# Substitutions in a minibinder against a DUF5655 domain-containing protein

The target was a DUF5655 domain-containing protein from Planctomycetota.

Target sequence: MSDDFQSRLESAIARGRRRAEHEASQERQKEMSEEELKRLHTSYRLSLSEQIETAVRRVADHFPGFRYESVFGEEGWGAACYRDDLRLDAGRRTNLYSRLELVIRPYSDLRVLDLKGKGTVMNRELFNRTHYTKIAEVETEDFSQLIDSWAIEYAEMYSAKSSTS

Starting binder sequence: SDEEIVEAALQNPNPEVRELAARLNPEQQRYYANLYRSAKASGGKVKGAKGEDEMIIILLKAALQ

Here is the predicted structure of the unmutated complex.
């Protein structure tokens, strides 16, 4: 048994350990801690829920009869606007329900910021959408643009449907 | 202020409100205060709340998430 084999073996083991340490260090630097991610998510959720409230309130204010409410439940943080109507067709009474709800969903194991939008006009679901991005990769302007865009789209669809009898 | 909003919850006549408020850490107290201001700016209209006590309970539970 020569010292050459043992020396080569020890060098290879040392190189393997250094490689593993380097890879572990890179992984830690790329991943924020769970606590940091939750804090960042809550900060985004608080900020974006305020924008959601603004956008949804504007929709509610624009259409007579819409009511507004904040949403801070298990479904997420945000807002909704809604109206209930009664229509009489040939002696029949039909309840017509319209709702726009936008929320930022709770933190989850997927480590994403998750925007959910659901729009119903006169009992018909028009959209039920999600958009998500890894919390560490969020650009808040992207979410801000979607919030406004989805609220405007709902207003357009509601206006079109409410104009036809 | 944040401190006034949290103190009001800690002194609320409703024991469920007081119990939930007592569970908040300082960071969660800030979250609750922000949610409370947002809800009041909207006229206190919060999904699932029939009155102020239910609204406060909902907001405290949200801050404790």

All structures and changes in binding described here were predicted, not measured.

## Arg30→Ala + Tyr31→Val

The predicted effect of Arg30→Ala + Tyr31→Val on target engagement was a large improvement over the starting design. In binder helix 3, Tyr31 had rested against target Thr42, whereas Val31 met target Trp77, a suitable partner for a small hydrophobic side chain. Position 30 had no steady contact before or after. That makes valine the more obvious explanation, but neither substitution was tested alone. Both were carried forward.

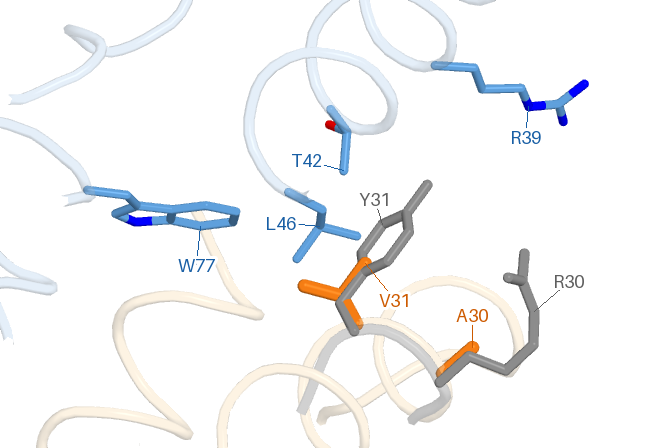
Arg30→Ala + Tyr31→Val, with old side chains in gray, new ones in orange, and target Arg39, Thr42, Leu46 and Trp77 in blue. These views use one predicted model apiece and draw its polar contacts as dashes; the text goes by what most predictions agree on, which may be fewer bonds.

## Lys47→Tyr

Against the best design so far, Lys47→Tyr lost heavily on predicted binding. Lys47, in a binder loop, had lain along target Glu69 and Val71, made a backbone-to-backbone hydrogen bond with Ser70, and formed salt bridges with Glu75 and Glu101, despite the target's nearby Arg99. The mutant could not be placed reliably on the target, perhaps because a broad, rigid ring did not fit there.

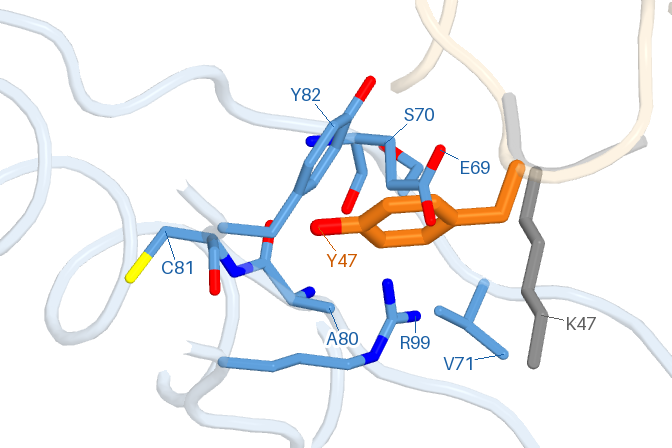
Lys47→Tyr laid onto the earlier design's pose, near target Glu69, Val71, Tyr82 and Arg99.

## Val31→Leu

With Val31→Leu in place, predicted binding fell. Leucine still touched target Trp77 and also reached Thr42, while target Leu46 traded its contact with binder Leu35 for one with Asn34. The longer side chain may have nudged helix 3 into a poorer fit, so valine stayed.

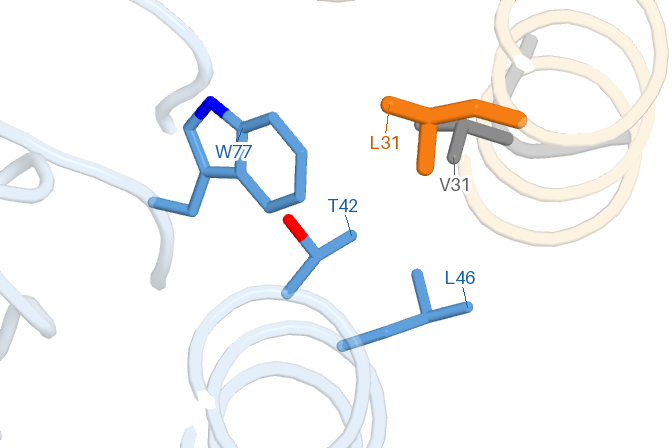
Val31→Leu beside target Thr42, Leu46 and Trp77.

## Ser42→Arg

Ser42→Arg improved modelled target engagement and was carried forward. This helix 3 serine had hydrogen-bonded to target Glu53, touched Tyr68 and made a backbone hydrogen bond with Arg57. Arginine preserved the Tyr68 and Arg57 contacts, lay against Glu53, and added a salt bridge to target Glu50 and a hydrogen bond to Thr54. Either its charge or its more extensive packing could have suited this acidic stretch of target helix.

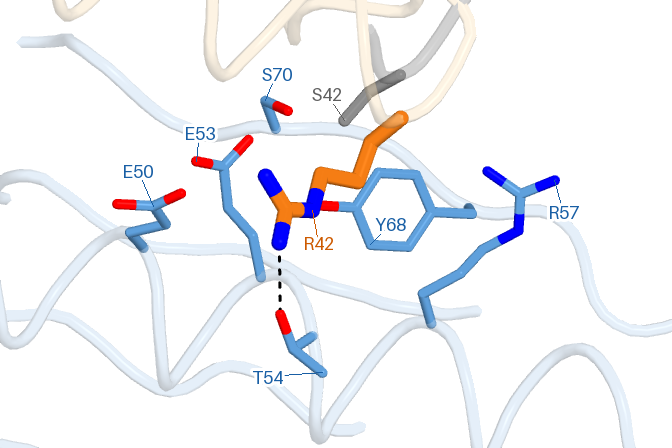
Ser42→Arg among target Glu50, Glu53, Thr54, Arg57 and Tyr68.

## Arg42→His + Lys47→Ile

Against the best design so far, Arg42→His + Lys47→Ile roughly tied on predicted binding and was not adopted. His42 kept arginine's contacts except the salt bridge to target Glu50. Ile47 gave up the bridges to target Glu75 and Glu101 but retained the packing on Glu69 and Val71 and the backbone bond to Ser70.

The salt bridges therefore looked dispensable, though compensation was possible: the like-charge pairing with target Arg99 disappeared, and binder Val46 settled against target Ser70.

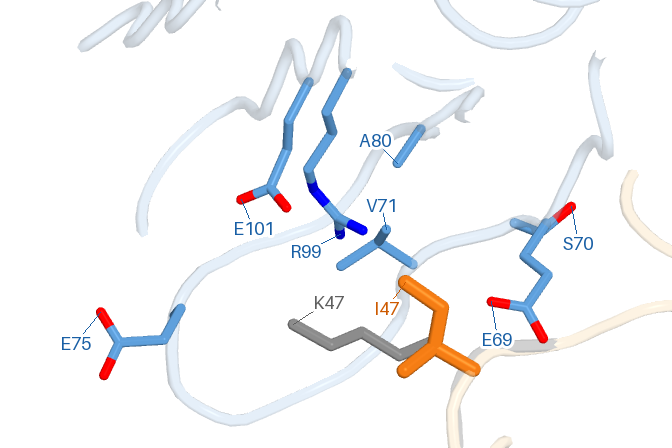
Lys47→Ile with target Glu69, Ser70, Val71, Glu75, Arg99 and Glu101.

## Val46→Lys

With Val46→Lys in place, computed binding fell sharply. This binder loop valine had only grazed target Glu69 and Ser70, so its contacts do not explain why the mutant had no dependable bound arrangement. Valine may have helped shape the loop for backbone pairing with the target strand.

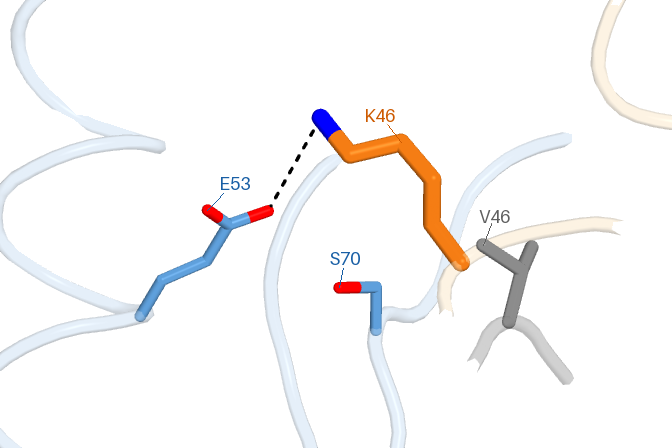
Val46→Lys near target Glu53 and Ser70.

## Arg42→Asn

Arg42→Asn left predicted engagement comparable to the best design so far, and arginine stayed. Asparagine lost the links to target Glu50 and Thr54 but still packed against Glu53 and Tyr68 and kept the backbone bond with Arg57. This suggested that arginine's advantage over serine came less from charge than from packing on Glu53, which histidine and asparagine also provided.

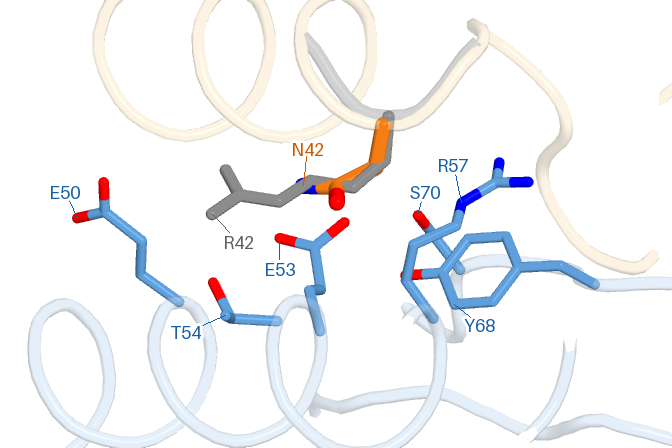
Arg42→Asn beside target Glu50, Glu53, Thr54, Arg57 and Tyr68.

## Lys45→Gln + Leu59→Asp

Against the best design so far, Lys45→Gln + Leu59→Asp was expected to bind far more weakly. Binder Lys45, in the loop, had paired its backbone with target Ser70, and Leu59 in helix 4 had leaned on target Phe72. No credible complex emerged for the mutant. Glutamine can make the same backbone bond, whereas a charged aspartate is a poor partner for a phenyl ring. Asp59 was thus the likelier cause, although it was not tested separately.

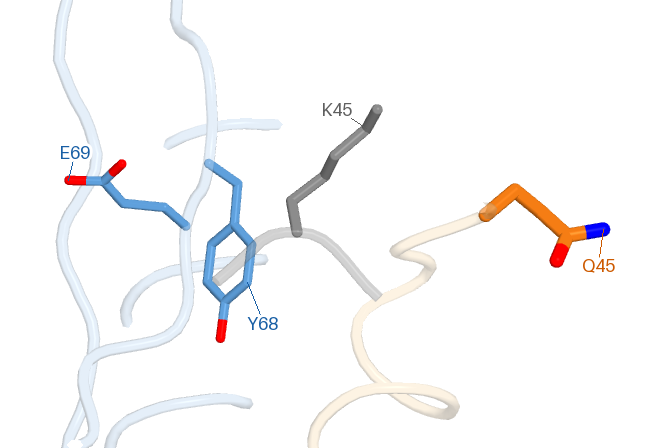
Lys45→Gln superimposed on the earlier design's pose, beside target Tyr68 and Glu69.

## Leu35→Trp

With Leu35→Trp in place, predicted binding dropped steeply. From helix 3, Leu35 had nestled among target Leu46, Phe72 and Trp77, but with tryptophan the binder's position became uncertain. Both side chains are hydrophobic, so the indole was probably too bulky for this patch.

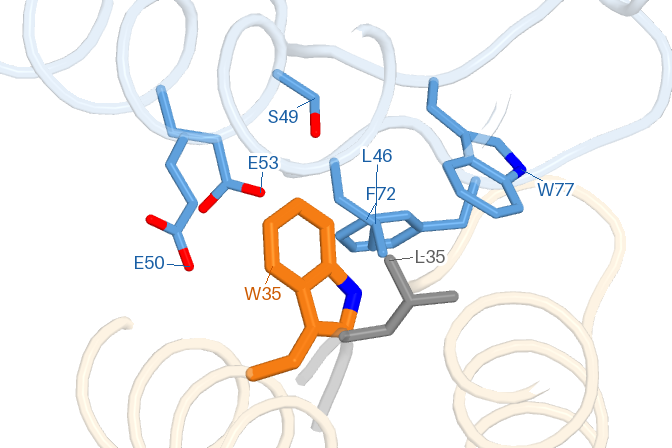
Leu35→Trp among target Leu46, Ser49, Phe72 and Trp77.

## Glu27→Phe

Glu27→Phe had little effect on computed engagement and was not kept. The helix 3 glutamate had formed a salt bridge with target Arg39, while phenylalanine lay against Arg39 and Thr42. Binder Lys47 also lost its bridge to target Glu101. The new packing may have roughly offset the lost charge pairing.

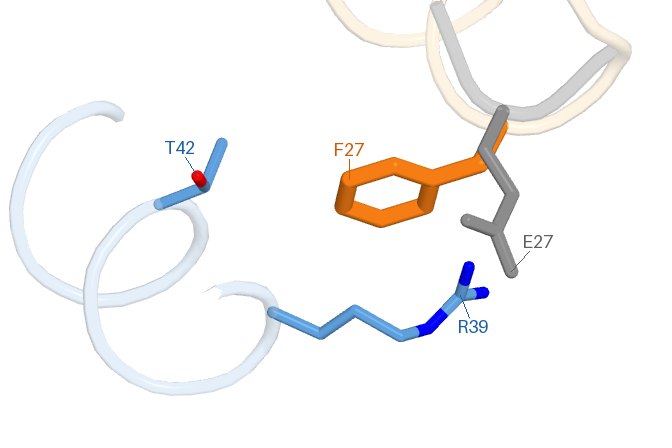
Glu27→Phe next to target Arg39 and Thr42.

## Val17→Ile + Arg42→Asn

Against the best design so far, Val17→Ile + Arg42→Asn came out about even on predicted binding. Position 17, in binder helix 2, made no lasting target contact with either side chain. Asn42 again held on to target Glu53, Tyr68 and Arg57 while losing Glu50 and Thr54, matching its behavior alone. Neither substitution was retained.

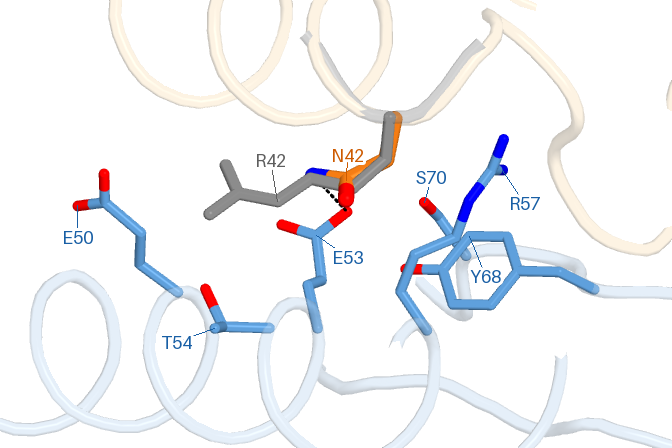
Arg42→Asn in the double mutant, with target Glu50, Glu53, Thr54, Arg57 and Tyr68.

## Val46→Ala + Lys47→Ala

With Val46→Ala + Lys47→Ala in place, modelled binding fell a long way, and the binder had no well-defined placement. Alanines would remove much of the loop's side-chain surface facing target Glu69, Ser70 and Val71, along with the salt bridges of Lys47. Since the Ile47 double mutant had managed without those bridges, lost packing or altered loop shape seemed more plausible. Either substitution could have been responsible.

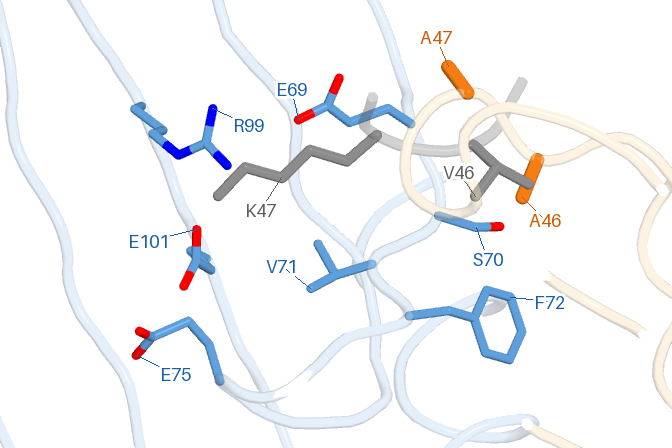
Val46→Ala + Lys47→Ala near target Glu69, Ser70, Val71, Glu75 and Glu101.

## Ser38→Tyr

Ser38→Tyr greatly reduced predicted target engagement. The helix 3 serine had hydrogen-bonded to target Glu53, and the mutant gave no trustworthy bound structure. Tyrosine also carries a hydroxyl, but at the end of a stiff ring that may have found no room against the target helix.

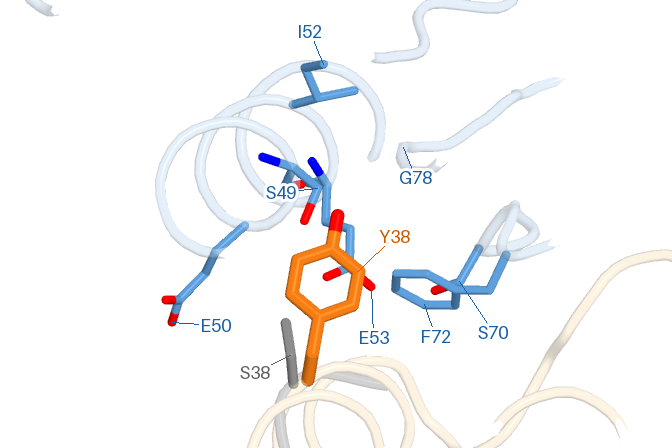
Ser38→Tyr overlaid on the earlier design's pose, with target Ser49, Glu50, Glu53 and Phe72.

## Ala39→Asn + Lys47→Arg

Against the best design so far, Ala39→Asn + Lys47→Arg lost by a wide margin on computed binding. Ala39 in helix 3 had only brushed target Glu53, Ser70 and Phe72, whereas asparagine hydrogen-bonded to Ser70. Arg47 kept lysine's contacts, remained near target Arg99 and added a salt bridge to Glu69.

These apparent gains do not explain the loss. Crowding or burial of a polar group at position 39 was one possibility, but the substitutions were not separated.

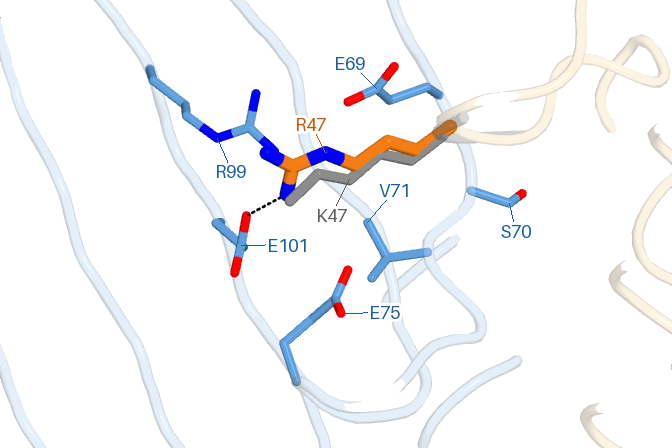
Lys47→Arg with target Glu69, Val71, Glu75, Arg99 and Glu101.

## Ala62→Val

With Ala62→Val in place, predicted binding was much weaker. Ala62 in helix 4 had sat against target Trp77, and valine touched Phe72 as well. However, binder Ile58 lost its own contact with Phe72, and Lys47 lost its bridge to target Glu101. The extra methyl groups may have wedged helix 4 away from the aromatic patch.

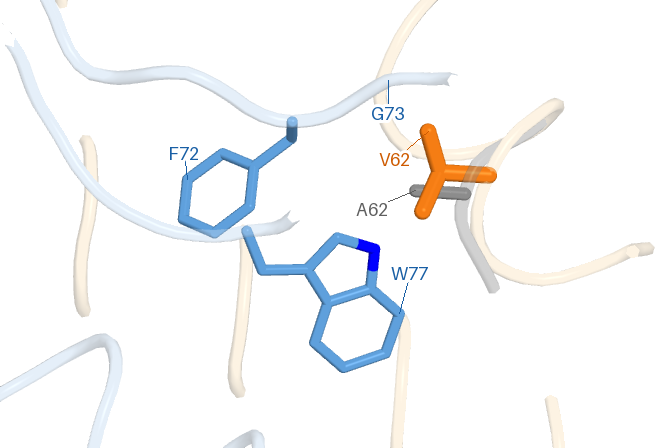
Ala62→Val beside target Phe72, Gly73 and Trp77.

## Ser38→Arg

Ser38→Arg improved predicted engagement relative to the best design so far and was kept. Serine's hydrogen bond to target Glu53 became a salt bridge, and arginine also lay along Glu50 and hydrogen-bonded to Ser49 and the backbone of Leu46. Unlike tyrosine, a flexible, positive side chain could presumably follow this acidic surface.

Nearby, binder Arg42 moved its salt bridge from target Glu50 to Glu53 and released Thr54, while binder Leu35 lost touch with target Leu46.

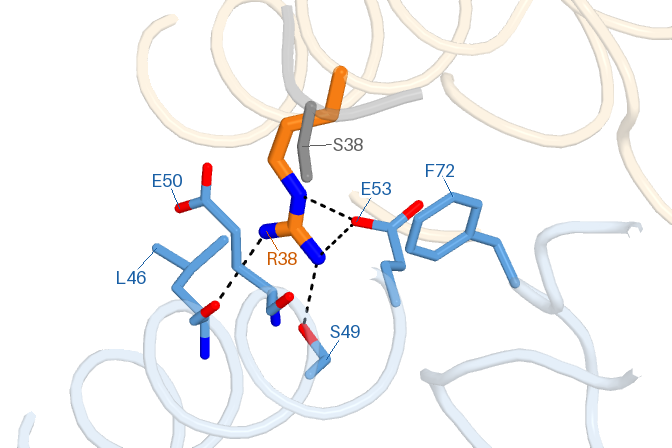
Ser38→Arg among target Leu46, Ser49, Glu50 and Glu53.

## The final design and what the predictions favor

The best design overall carried Arg30→Ala + Tyr31→Val + Ser38→Arg + Ser42→Arg. It was predicted to bind far better than the start, with a confidently modelled interface.

Final binder sequence: SDEEIVEAALQNPNPEVRELAARLNPEQQAVYANLYRRAKARGGKVKGAKGEDEMIIILLKAALQ

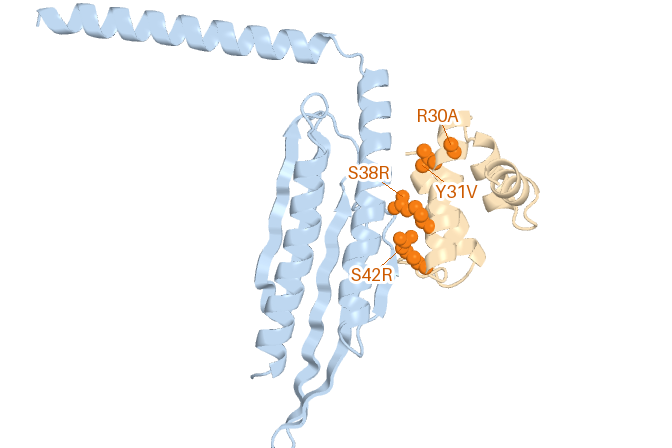
The whole final complex, with the target in pale blue, the binder in pale orange and side chains that differ from the start as orange spheres.

The predictions favor closely fitted hydrophobic side chains over target Leu46, Phe72 and Trp77, supplied by binder Val31, Leu35, Ile58, Leu59 and Ala62. Along the target's acidic helix they favor arginine at binder position 38. Position 42 appears to need a side chain that packs against target Glu53 and Tyr68, with charge optional, at least alongside Ser38.

In the binder loop, they favor preserving the backbone bonds from positions 45 and 47 to target Ser70, with valine at 46 and a residue at 47 that covers target Glu69 and Val71, such as lysine or possibly isoleucine. Binder position 27 is more forgiving, accepting glutamate or phenylalanine.

They argue against extra bulk at binder positions 31, 35 and 62, tyrosine at 38 or 47, and lysine at 46. The pairs Gln45 + Asp59, Ala46 + Ala47 and Asn39 + Arg47 are also disfavored, the last despite making additional contacts.